Tuning a nanobody against FlgB

FlgB is a rod protein of the bacterial flagellar basal body, and this version came from Paracoccaceae. The binding site lay mostly on helices, where hydrophobic side chains mixed with polar ones, and ran toward a loop at the N-terminus.

The target sequence: MFQSLDILRMAQAYATHAATRQQAIAQNVANADTPGYRARDAVPFSDYWQAVQRGDPDTQAMIRADATPVTMAPDGNTVSLEFEMMRGVEARQQHETALGIYSMTRDLMRAVIGR

The starting nanobody: QVQLVESGGGLVQAGGSLRLSCAASGRILRINNMGWYRQAPGKQRELVAAILSEGVAGYGDFVKGRFTISRGNAKNTVYLQMNSLSVEDTAVYYCAAIAFVRTGPNPGDTKIGQYWGQGTQVTVSS

Here is the predicted structure of the unmutated complex.
Amino acid sequence: MFQSLDILRMAQAYATHAATRQQAIAQNVANADTPGYRARDAVPFSDYWQAVQRGDPDTQAMIRADATPVTMAPDGNTVSLEFEMMRGVEARQQHETALGIYSMTRDLMRAVIGR
Amino acid sequence: QVQLVESGGGLVQAGGSLRLSCAASGRILRINNMGWYRQAPGKQRELVAAILSEGVAGYGDFVKGRFTISRGNAKNTVYLQMNSLSVEDTAVYYCAAIAFVRTGPNPGDTKIGQYWGQGTQVTVSS
């Protein structure tokens, strides 16, 4: 019986985490002018990965308000569009990295398995 | 335009240890992932270990706790500490990276690419 390859699971989790971040970023941008709104992001990937390894399925519970906001408007809003653009670049690169690892590793696994 | 250079391979007796190093150079904006693959004679290349930019590492099942991947302080360097080596570990070990690189002078002239080193031979004798 094959054991699952931790690297493939890690890559898939990394992609899911990136997508979760992209969702949170979209919400932040949509609320850039909402009084009192606090920008949010996914928990650090290391925490997310531990939850996945324990079998915790709820990725939406992994979105949290920023503990240390980069800014705060007089109305309490913490969204910085410049910072959200930076997060967006990071999340897209994270997603592409995960797809790259998955693609390279899965192609090697398919070749071995499918002889 | 990215070069990955492996070092640290060589001949070692079974039960011994080796430390592989890989250094990346070129027009690199960011290294998103580094890792090691290996290919034994007559076998297909297989993933040994990978480390994400956040420091989370994953290993192939055959490693069984014997190998440890780590990144250097410069972030352009990755190490593979290989302990308790056996004859089955004899292979060419390849460094691999996923990197964000500049392709031209304009701000949008960038791409993400997959890069391979030339490989370093590890030979474990009984």

All the structures and binding effects described here were predicted by a model, and none was measured in a laboratory. Residues are numbered sequentially along each chain, without an antibody numbering scheme.

At the start, the nanobody's CDR2 loop covered target residues M10, Y14, F45, S46 and W49. CDR1 and CDR3 met the target helix between Q93 and M104, while the framework reached target I7, M104, T105 and L108. Each step made one change to the working design, the best variant so far, and was judged against it.

The first step, G58A in CDR2, was expected to enhance affinity and entered the working design. Glycine had only grazed target I7 and M10, whereas alanine rested against both and against D6. Its methyl group probably filled a little space beside these hydrophobic side chains.

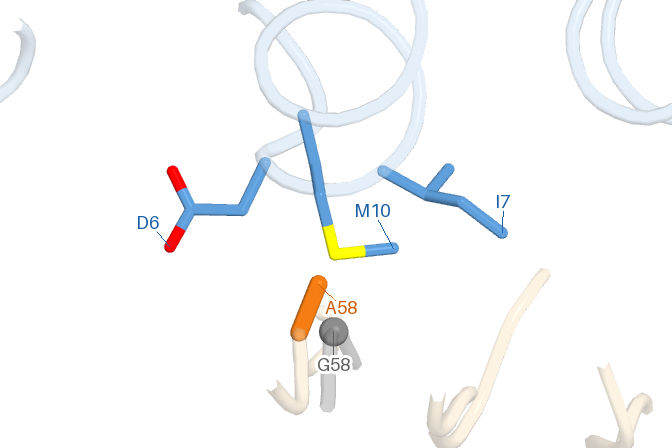
G58A beside target D6, I7 and M10, with the old side chain in gray, the new one in orange and target residues in blue. Here and below, any dashes link polar atoms that lie close in one sampled model; only those that persist from model to model count as bonds in the text.

L52R, also in CDR2, scored about level with the working design and was not kept. Leucine had nestled against target M10, Y14 and F45. With arginine, the nanobody took a different pose, in which the new side chain just brushed target F2 and S4. The similar result therefore did not show that the hydrophobic patch accepted a charge.

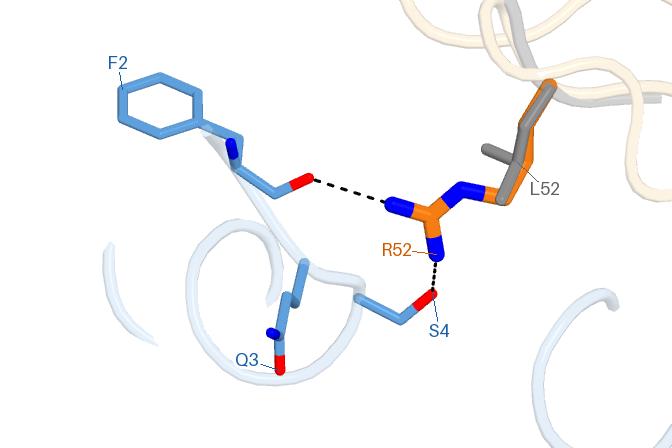
L52R with target F2, Q3 and S4, the earlier binder overlaid on the variant's pose.

A58H scored far below the working design. Alanine had fitted against target D6, I7 and M10, but the histidine variant could not be placed reliably. A polar ring may have been a poor match for I7 and M10, though there were no dependable contacts to confirm this.

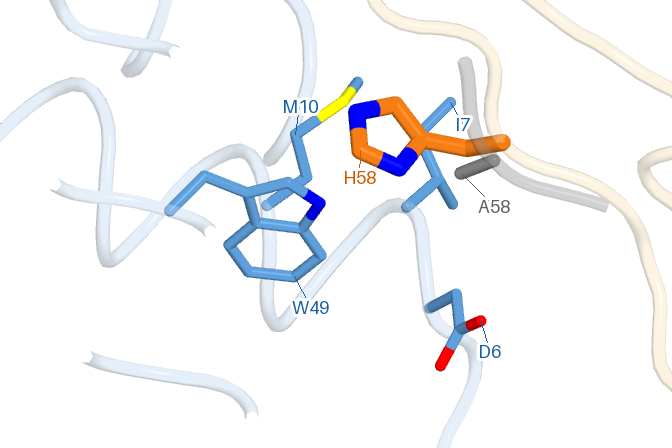
A58H laid onto the earlier design's pose, with target D6, I7, M10 and W49.

In CDR1, N32Y underperformed in silico. Asparagine had lain against target T97 and hydrogen-bonded to it. Tyrosine still touched T97 but bonded to target Q93 instead, and the nanobody's F100 lost its own contact with Q93. The long aromatic side chain may have gained its place at a neighbor's expense.

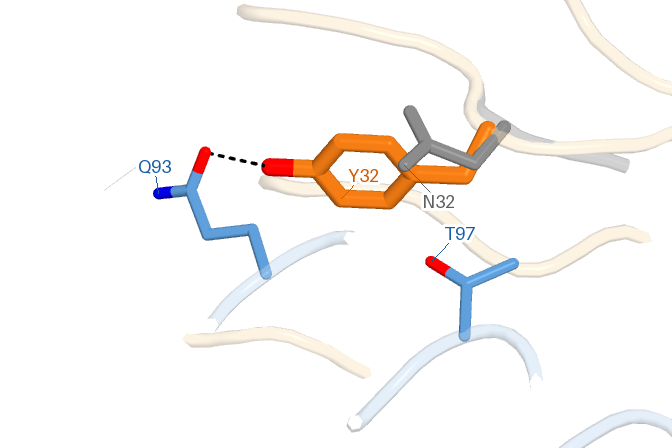
N32Y with target Q93 and T97.

N32D left predicted affinity essentially unchanged, so asparagine stayed. Aspartate has nearly the same shape, and it preserved both the contact and the hydrogen bond with target T97. The threonine hydroxyl apparently accepted a charged partner as readily as a neutral one.

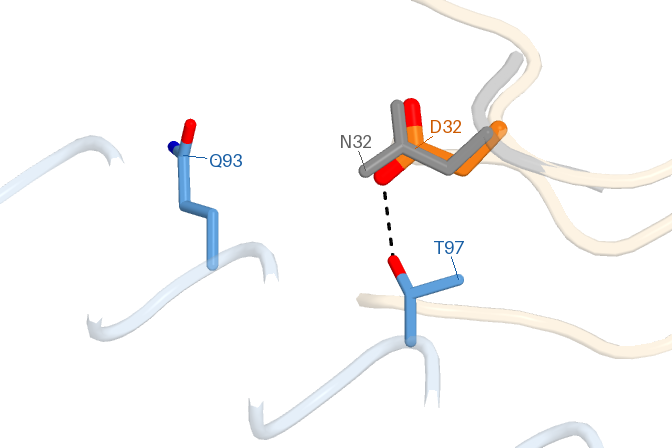
N32D with target Q93 and T97.

Back in CDR2, L52F was expected to reduce affinity. The pose shifted, and phenylalanine met target L108 in place of M10, Y14 and F45. Elsewhere, nanobody N33, V56 and A58 lost touch with target I101, W49 and D6, respectively. Although hydrophobic, the rigid ring seemed not to fit the space that leucine had occupied.

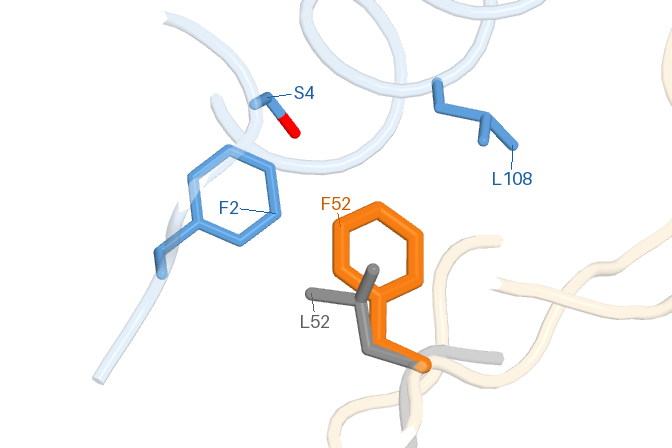
L52F with target F2, S4 and L108, the earlier binder overlaid on the variant's pose.

The CDR3 change I98N underperformed in silico by a wide margin. Isoleucine had sat against target T97, G100, I101 and M104, and with asparagine the model found no trustworthy pose. A glycine such as G100 leaves a hollow on a helix surface, and a polar amide was probably a poor substitute for the hydrocarbon covering it.

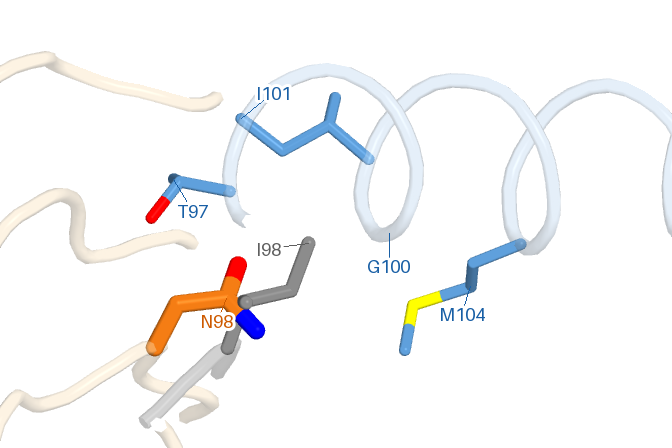
I98N with target T97, G100, I101 and M104.

A58W scored on a par with the working design, which kept its alanine. Tryptophan held on to target I7 and M10 and exchanged D6 for I101. Nanobody D61 gained contact with target Q3, but L52 and V56 lost target M10, and R45 lost target L108. These gains and losses may have cancelled out. Since so large a ring was tolerated, size alone could not explain the histidine result.

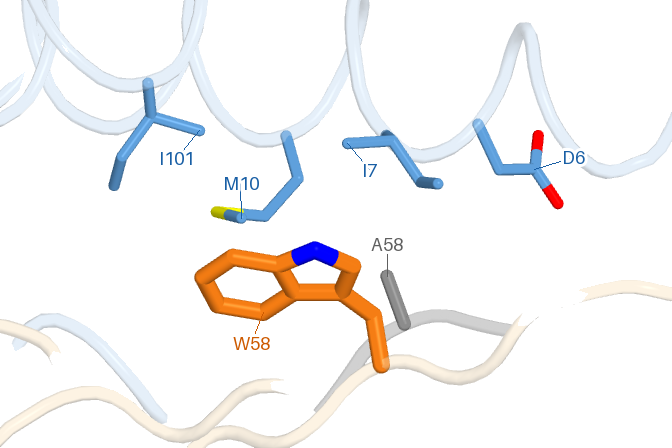
A58W with target D6, I7, M10 and I101.

A97I in CDR3 made no appreciable difference in silico and was set aside. The nanobody's alanine had made no consistent contact with FlgB, and isoleucine only skimmed target M104, presumably too lightly to matter.

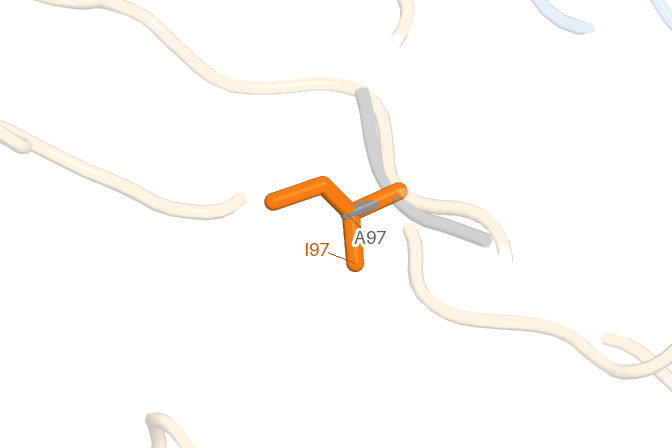
A97I, with no target residue near enough to be drawn.

With N32H, predicted affinity again held steady, and the working design stood. Histidine touched target Q93 and T97 but gave up the hydrogen bond to T97. Nanobody A96, I112 and Q114 picked up contacts with target M104, Q93 and G100, respectively. Either the bond was dispensable or these additions made up for it.

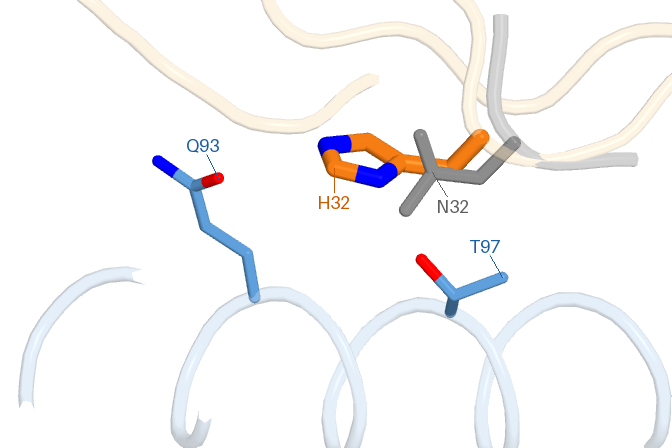
N32H with target Q93 and T97.

S53W in CDR2 outperformed the working design in silico and was carried forward. Serine had made glancing contact with target Y14, while tryptophan had no consistent partner on FlgB at all. The contacts did not explain the gain.

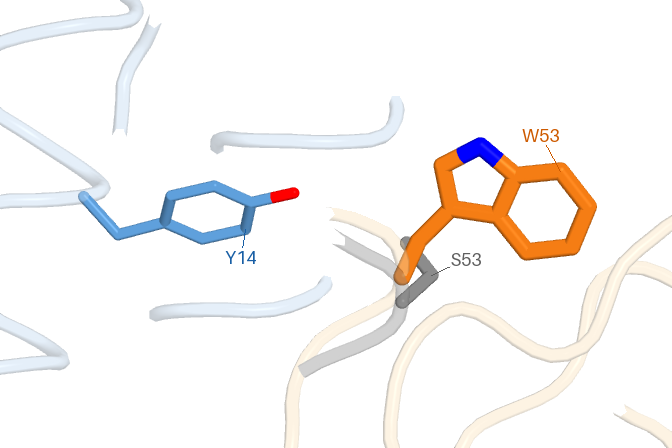
S53W with target Y14.

The next step, I112V in CDR3, scored about the same as the new working design and was not adopted. Valine reached target Q93 and E96, just as isoleucine did in that design, and framework Y37 gained a packing contact with target T105. Isoleucine's extra carbon appeared to add little along this polar stretch of helix.

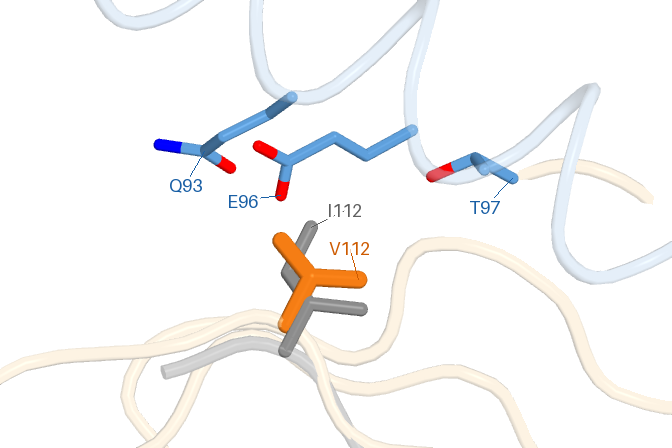
I112V with target Q93, E96 and T97.

E54Q in CDR2 scored below the working design. Glutamate had leaned on target Y14 and hydrogen-bonded to it, but glutamine made no lasting contact. The pose also moved, and nanobody A58 parted from target D6. A carboxylate generally accepts a hydrogen bond from tyrosine more strongly than an amide does, which may be why a similar shape was not enough.

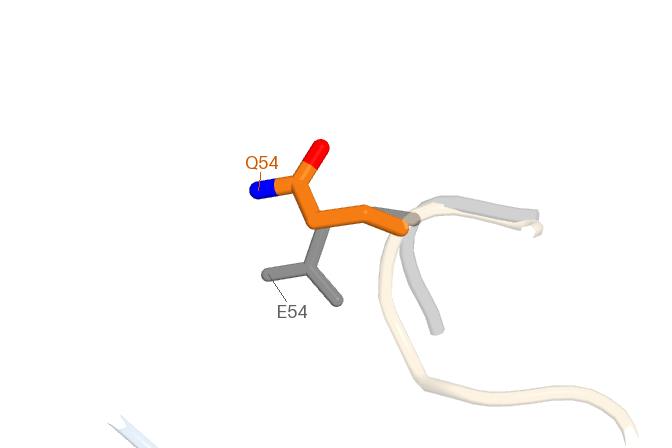
E54Q, with the earlier binder overlaid on the variant's pose and no target residue near enough to be drawn.

N33A in CDR1 was expected to enhance affinity, and it joined the working design. Asparagine had pressed against target I101, whereas alanine only lightly touched T97 and I101. Farther away, framework D61 formed a backbone-to-backbone hydrogen bond with target Q3. Removing a polar amide from beside a hydrophobic side chain may have let the nanobody settle more comfortably.

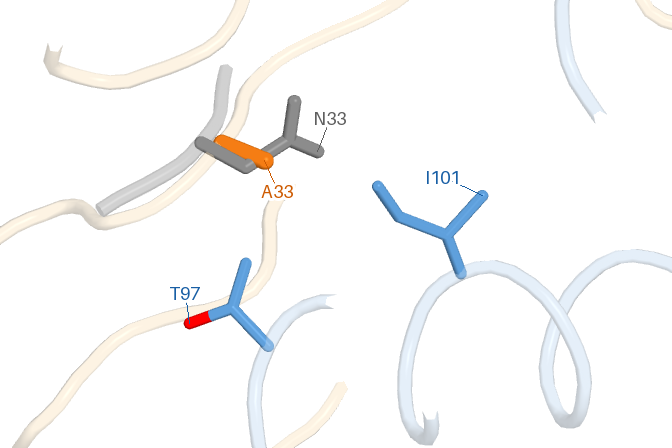
N33A with target T97 and I101.

Q114N in CDR3 was neutral in silico, so glutamine remained. Both side chains lay against target M104, suggesting that this contact could tolerate a slightly shorter reach.

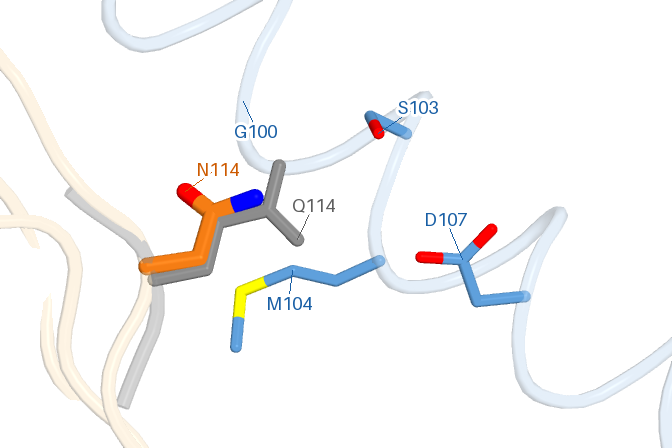
Q114N with target G100, S103, M104 and D107.

L52I roughly tied with the working design in silico and was not retained. Isoleucine met target M10, Y14 and F45 just as leucine had, consistent with a patch suited to aliphatic side chains of this size. Nanobody D61 lost its contact and backbone bond with target Q3 at no evident cost, which cast doubt on that bond as the source of the gain from N33A.

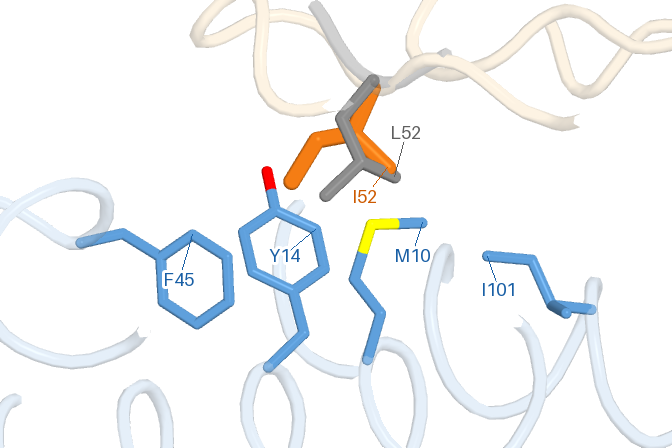
L52I with target M10, Y14, F45 and I101.

The best design of the series combined G58A, S53W and N33A. It scored far above the starting nanobody, and its interface was predicted with confidence.

The final sequence: QVQLVESGGGLVQAGGSLRLSCAASGRILRINAMGWYRQAPGKQRELVAAILWEGVAAYGDFVKGRFTISRGNAKNTVYLQMNSLSVEDTAVYYCAAIAFVRTGPNPGDTKIGQYWGQGTQVTVSS

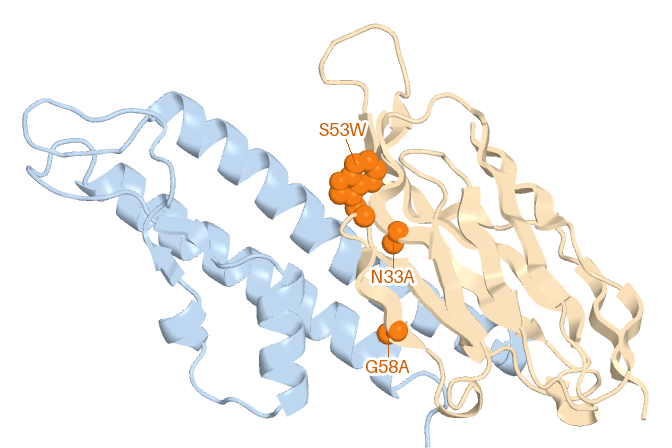
The final complex, with FlgB in pale blue, the nanobody in pale orange and the side chains changed by N33A, S53W and G58A as orange spheres.

Taken together, the predictions favored a binder with well-fitted aliphatic side chains on FlgB's hydrophobic surfaces. That meant isoleucine at 98 over target G100, I101 and M104, leucine or isoleucine at 52 against target M10, Y14 and F45, and alanine at 58 beside target I7 and M10, where tryptophan did about as well. They also favored glutamate at 54 for target Y14, alanine at 33 near target I101 and, for unclear reasons, tryptophan at 53. Nanobody V56, framework residues such as L47 and W116, and a salt bridge from R30 to target E90 also featured in the final interface but were never varied.

Binder positions 97, 112 and 114 tolerated the modest changes tried, and 32 accepted asparagine, aspartate or histidine. The choices to avoid, according to the predictions, were above all asparagine at 98 and histidine at 58, followed by phenylalanine at 52, tyrosine at 32 and glutamine in place of the glutamate at 54.